Substitutions in a nanobody designed against profilin

Target, profilin from Ceratobasidium sp. AG-Ba: MSWNPLAETFKTNSAINGVPCFDQIIIMDAAGNMWGASSGFTNLPDAERKAIPNLFKNPDSARAGGITINGKKYFVLQADENMIMGKKGGDGCVAMKTKGAIVVTTHVPPIQTPELVNKTEPVVQYLKEQGH

Starting nanobody: EVQLVESGGGLVQPGGSLRLSCTASGMLLSKNTSGWYRQAPGNQRELAATISSEGTTKYADSVKGRFTISRDKNTVYLQMNSLKPEDTAVYYCHLKPYILGLGSVTYWGQGTQVTVSS

Computed backbone of the complex, before any changes:
Amino acid sequence: MSWNPLAETFKTNSAINGVPCFDQIIIMDAAGNMWGASSGFTNLPDAERKAIPNLFKNPDSARAGGITINGKKYFVLQADENMIMGKKGGDGCVAMKTKGAIVVTTHVPPIQTPELVNKTEPVVQYLKEQGH
Amino acid sequence: EVQLVESGGGLVQPGGSLRLSCTASGMLLSKNTSGWYRQAPGNQRELAATISSEGTTKYADSVKGRFTISRDKNTVYLQMNSLKPEDTAVYYCHLKPYILGLGSVTYWGQGTQVTVSS
Repeated sequence: MSWNPLAETFKTNSAINGVPCFDQIIIMDAAGNMWGASSGFTNLPDAERKAIPNLFKNPDSARAGGITINGKKYFVLQADENMIMGKKGGDGCVAMKTKGAIVVTTHVPPIQTPELVNKTEPVVQYLKEQGH
Repeated sequence: EVQLVESGGGLVQPGGSLRLSCTASGMLLSKNTSGWYRQAPGNQRELAATISSEGTTKYADSVKGRFTISRDKNTVYLQMNSLKPEDTAVYYCHLKPYILGLGSVTYWGQGTQVTVSS
């Protein structure tokens, strides 16, 4: 049974003043295998999906090469072994890693990237509480 | 992936006992609400018993005093005593993940048949 229903619920619950904070939410294991995603985003291309775990292994590569989600390439502003934050104009993305999972979220205007980070953190904590 | 694997159903005489088990993977039962619903032929699926993450139990009136729900980290149990023909149903394990905010998600097992007959 997939995590798609949970991902959709996390998106709905991300709302700020009635506007969903997450445009996309994608949950995968630490190797990049899909567990679930919000509606319309369940088919992340293999190249994008497999690249994400490697960005956490080499944050300098992430800062140099960016992060691509559903064909959109974000300039990486911050990267370390646990978090990657990217921007493309008014759009932004965050990837956060736990021991066993990776959560990727995106936003569009009027949501700002710090708000995206704040709403992504509870999802990461939930995964940790479930043993990931 | 979330998986629920049920066991313990079968045929039993009135007054007998059965113990149902449901083992979960992908999520911890102890951190979420879990339990058992049942569906008799021609009826709607109805609650039999639930147990919350805090250990609070709820039972349908029709089973109080006869059924006992319990759990450990990854398995929820339903001890069914003093079984009656009206307990005949498919019993479904369910897992309701705790979700911060509004909304709900429920995962269901495939069901296990309990038949109480002479």

The site comprised the target's N-terminal residues and first helix (M1 to S14), together with its C-terminal helix and tail (K119 to H132). The binder's CDR1 lay against target W3, Y126, Q130 and H132, its CDR3 followed the first helix, and its framework covered target M1. Nanobody numbering is sequential along the chain. All structures and outcomes were computed, not measured. Each trial was compared with the baseline, the best design up to that point.

Trial 1. G26->R in CDR1 ranked lower. The glycine backbone had hydrogen-bonded to target H132, whereas the variant could not be placed reliably. A long side chain may have crowded this spot or disfavored a backbone shape open to glycine.

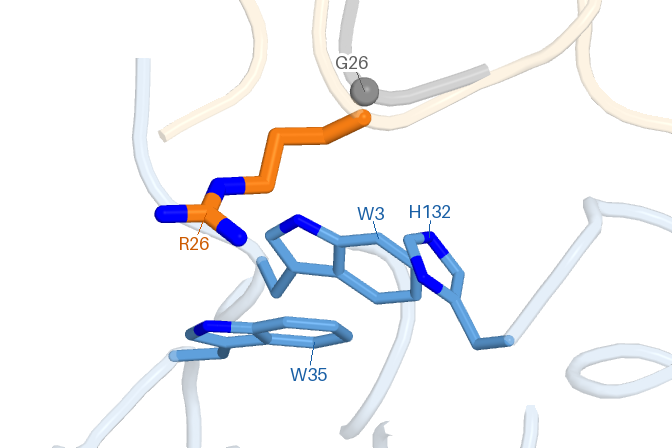
G26->R near target W3, W35 and H132, with the old side chain gray, the new one orange and target residues blue. In every panel, a dashed line is a polar contact in that particular model; some don't hold up in repeat predictions, and the text doesn't count them.

Trial 2. N32->Q in CDR1 with G101->S in CDR3 ranked lower. N32 had hydrogen-bonded to target Q130, and G101 had only grazed target N13. Glutamine keeps the amide but holds it farther out, which might have spoiled the bond. The binding mode was uncertain, however, and neither substitution could be singled out.

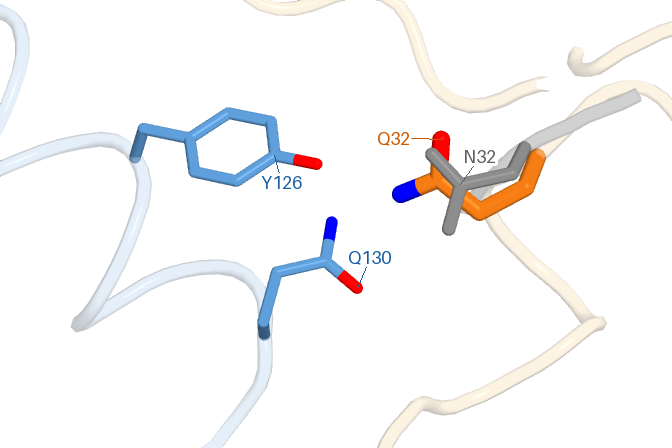
N32->Q, overlaid on the earlier design's pose, with target Y126 and Q130.

Trial 3. G101->L also ranked below the baseline. No dependable complex emerged, and the glycine's marginal contact with target N13 did not explain the decline.

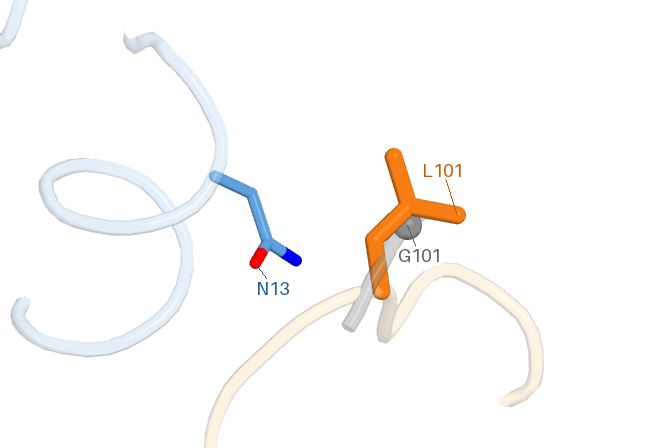
G101->L beside target N13.

Trial 4. L100->P in CDR3 ranked higher and became the baseline. Proline, which has no backbone NH, lost the leucine's backbone hydrogen bond to target N13 and made no persistent contact itself. Binder I99 shifted from target L6 and T9 toward F10 and P122, N32 gained a hydrogen bond to target Y126, and G26 lost its bond to target H132. The ring may have favored a loop shape that seated I99 better between the helices.

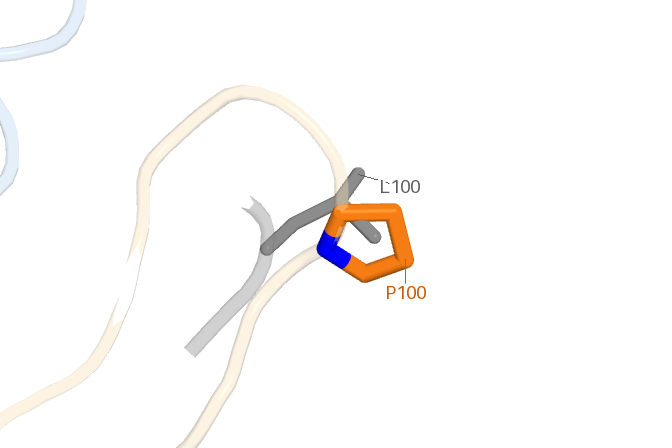
L100->P, with no target residue close enough to draw.

Trial 5. Together, L28->W and N32->R in CDR1 ranked far lower. L28 had rested against target Q130 and bonded to it through the backbone, while N32 had bonded to target Y126 and Q130. The variant had no reliable placement. Either larger side chain could have disrupted this close fit.

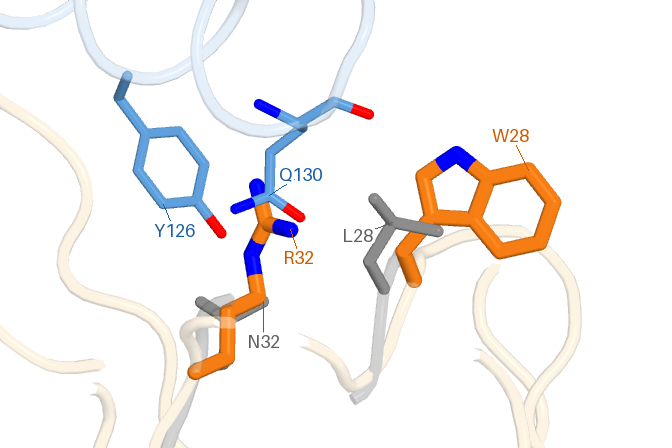
L28->W and N32->R, overlaid on the earlier design's pose, with target Y126 and Q130.

Trial 6. With I99->F, the design ranked much lower. Isoleucine had occupied a hydrophobic pocket formed by target F10, P122, V123 and Y126. The variant's position was unresolved, suggesting that a rigid aromatic ring was too large for that space.

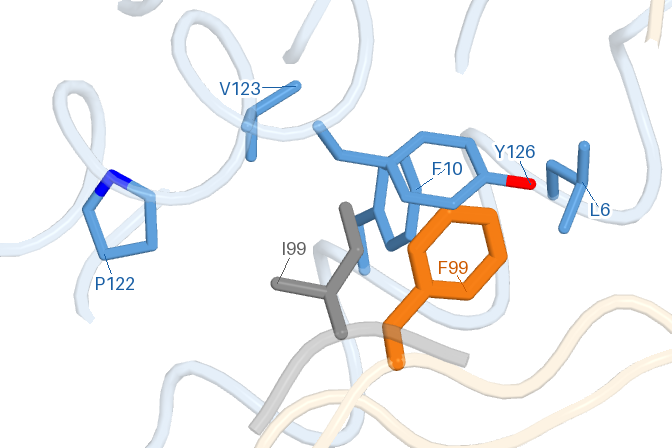
I99->F among target L6, F10, P122, V123 and Y126.

Trial 7. I99->V ranked higher and was carried forward. Valine, one carbon smaller, kept target F10, P122 and Y126 but no longer reached V123, and binder N32 now also lay against Y126. A compact side chain, still branched at the beta carbon, may have let the loops settle closer.

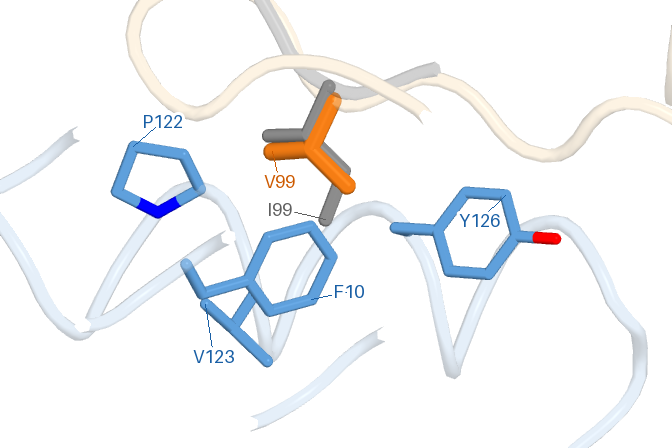
I99->V among target F10, P122, V123 and Y126.

Trial 8. N32->L ranked far below the baseline. Leucine touched target Q130, but the hydrogen bonds to Y126 and Q130 disappeared, as did the packing against Y126. Because the two side chains are similar in size and shape, the loss probably reflected the missing amide.

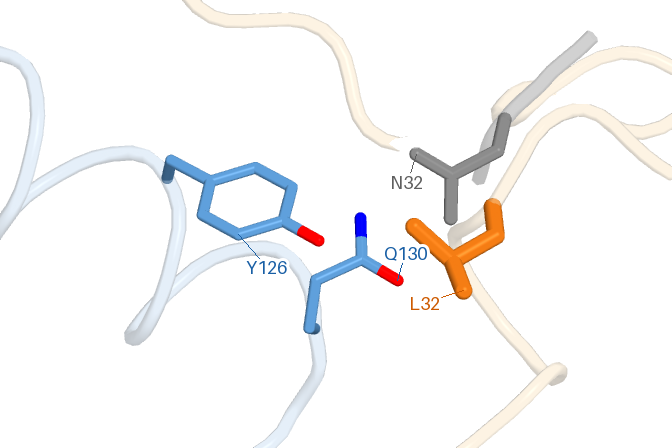
N32->L beside target Y126 and Q130.

Trial 9. Y98->E with P100->A, both in CDR3, ranked about level, and the baseline was kept. Position 98 only brushed target Y126 as either residue. Proline had skimmed target P122, whereas A100 formed a backbone hydrogen bond to target N13, as did binder G103. Binder M27 and Y107 gained contact with target L6. However, V99 lost target P122, and L102 lost both target F10 and its bond to N13. These gains and losses may have cancelled.

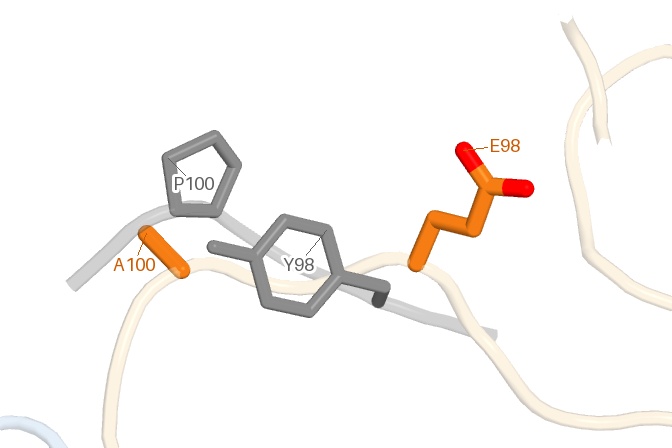
Y98->E and P100->A, with no target residue close enough to draw.

Trial 10. L29->V in CDR1 with T57->I in CDR2 ranked far higher, and both entered the baseline. Neither position held a lasting contact with the target before or after, so contacts did not explain the gain. An effect on loop shape or on the nanobody's own packing was possible, but the two contributions were not separated.

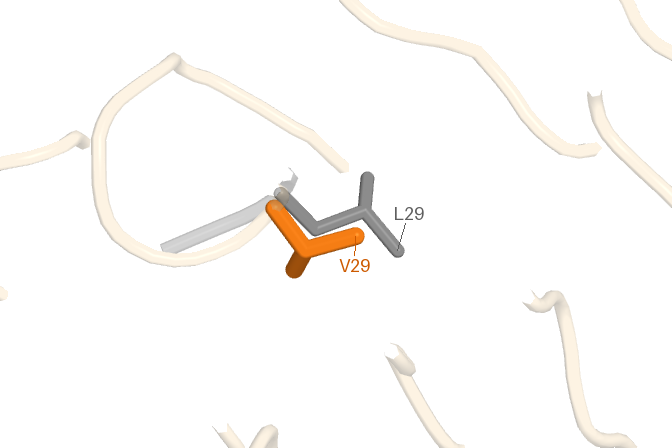
L29->V, with no target residue close enough to draw.

Trial 11. After V99->L, the design ranked far lower. Leucine kept target F10 and Y126 but exchanged P122 for V123, and binder L102 lost contact with target F22. Leucine branches farther from the backbone than valine or isoleucine, so it may have wedged the loop out of position despite being equally hydrophobic in character.

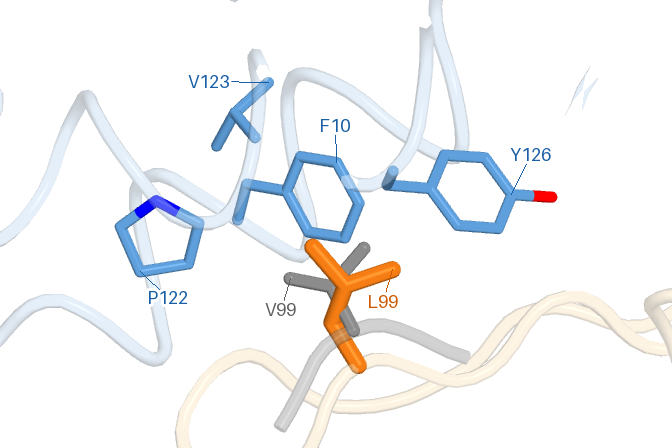
V99->L among target F10, P122, V123 and Y126.

Trial 12. G101->K left the ranking essentially unchanged and was not retained. Glycine had been at the fringe of target N13 and K119, and lysine stayed at the fringe of N13. Its flexible, charged chain could plausibly remain in solvent. Glycine was therefore not essential here, although leucine had fared poorly on an earlier baseline.

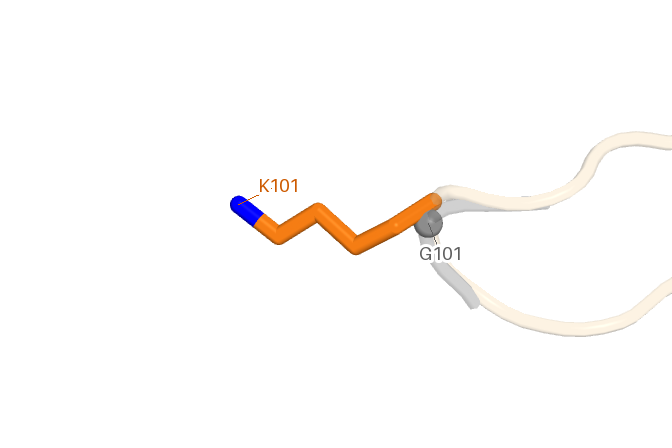
G101->K, with no target residue close enough to draw.

Trial 13. K31->Y in CDR1 ranked much lower, and the complex could not be modelled with confidence. Lysine had made only glancing contact with target E129 and Q130. Losing a positive charge near E129, or adding a ring at this edge, may have mattered, but such light contacts did not establish a cause.

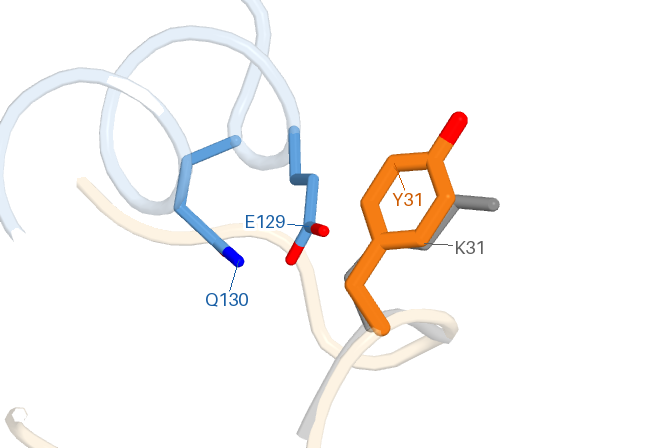
K31->Y, overlaid on the earlier design's pose, with target E129 and Q130.

Trial 14. The CDR1 substitution M27->W ranked far lower. Methionine had lain against target W3, and tryptophan extended that contact to L6, Y126 and Q130. At the same time, binder N32 and P97 both lost their packing against Y126. The indole apparently gained its contacts at the expense of better-fitting neighbors.

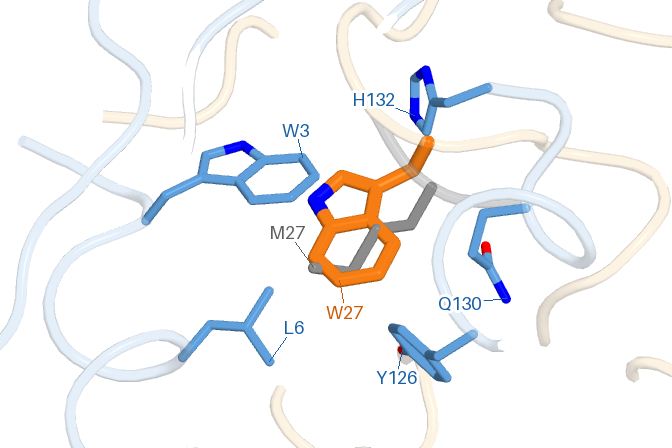
M27->W among target W3, L6, Y126, Q130 and H132.

Trial 15. G26->W ranked far beneath the baseline, in which the glycine backbone again hydrogen-bonded to target H132. As with arginine, no trustworthy placement was found, consistent with a position that had little room or needed glycine's backbone freedom.

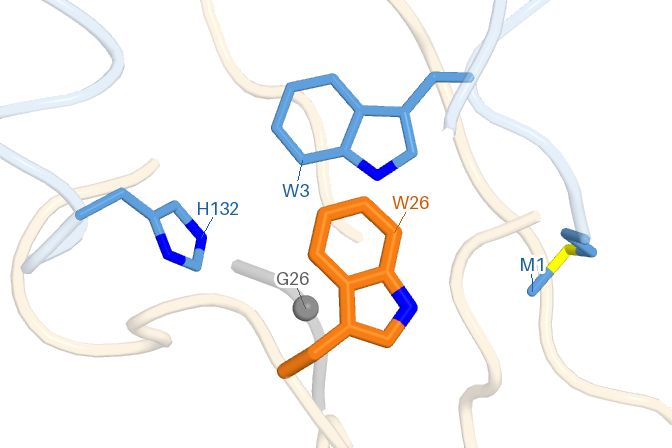
G26->W, overlaid on the earlier design's pose, with target M1, W3 and H132.

The best design overall was that of trial 10, carrying L29->V, T57->I, I99->V and L100->P. It ranked far higher than the start, and its interface was predicted with confidence.

Final nanobody: EVQLVESGGGLVQPGGSLRLSCTASGMLVSKNTSGWYRQAPGNQRELAATISSEGTIKYADSVKGRFTISRDKNTVYLQMNSLKPEDTAVYYCHLKPYVPGLGSVTYWGQGTQVTVSS

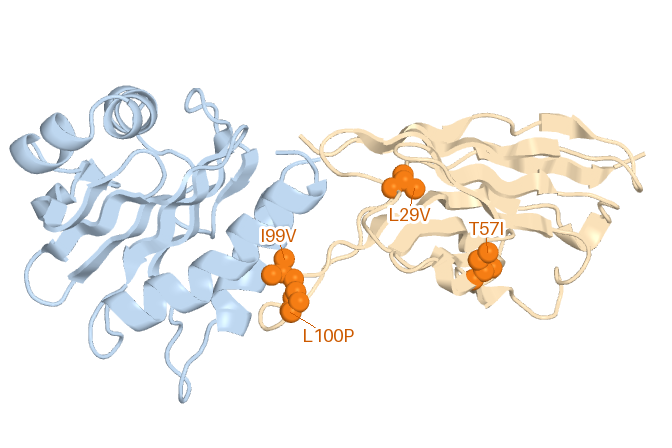
The final complex, with the target pale blue, the binder pale orange and side chains that differ from the start as orange spheres.

The predictions favored compact side chains around target Y126. Binder position 99 did best with a small, beta-branched hydrophobic residue against target F10, P122 and Y126. Position 32 suited a short amide bonding to target Y126 and Q130. Glycine at 26, methionine at 27 and leucine at 28 met target H132, W3 and Q130, respectively. The rest of the interface, not varied here, was largely hydrophobic: binder P97, L102 and V105 lined the first helix, with L102 also bonding to target N13, while E1, V2, L4 and Y107 enclosed target M1.

Away from these contacts, the predictions favored proline at 100 and the pairing of V29 with I57, and they tolerated lysine at 101. They disfavored large residues at 26, tryptophan at 27, tyrosine at 31, leucine at 32 or 101, and phenylalanine or leucine at 99. On this surface, a close fit with the hydrogen bonds around Y126 and Q130 intact was expected to serve binding better than added bulk.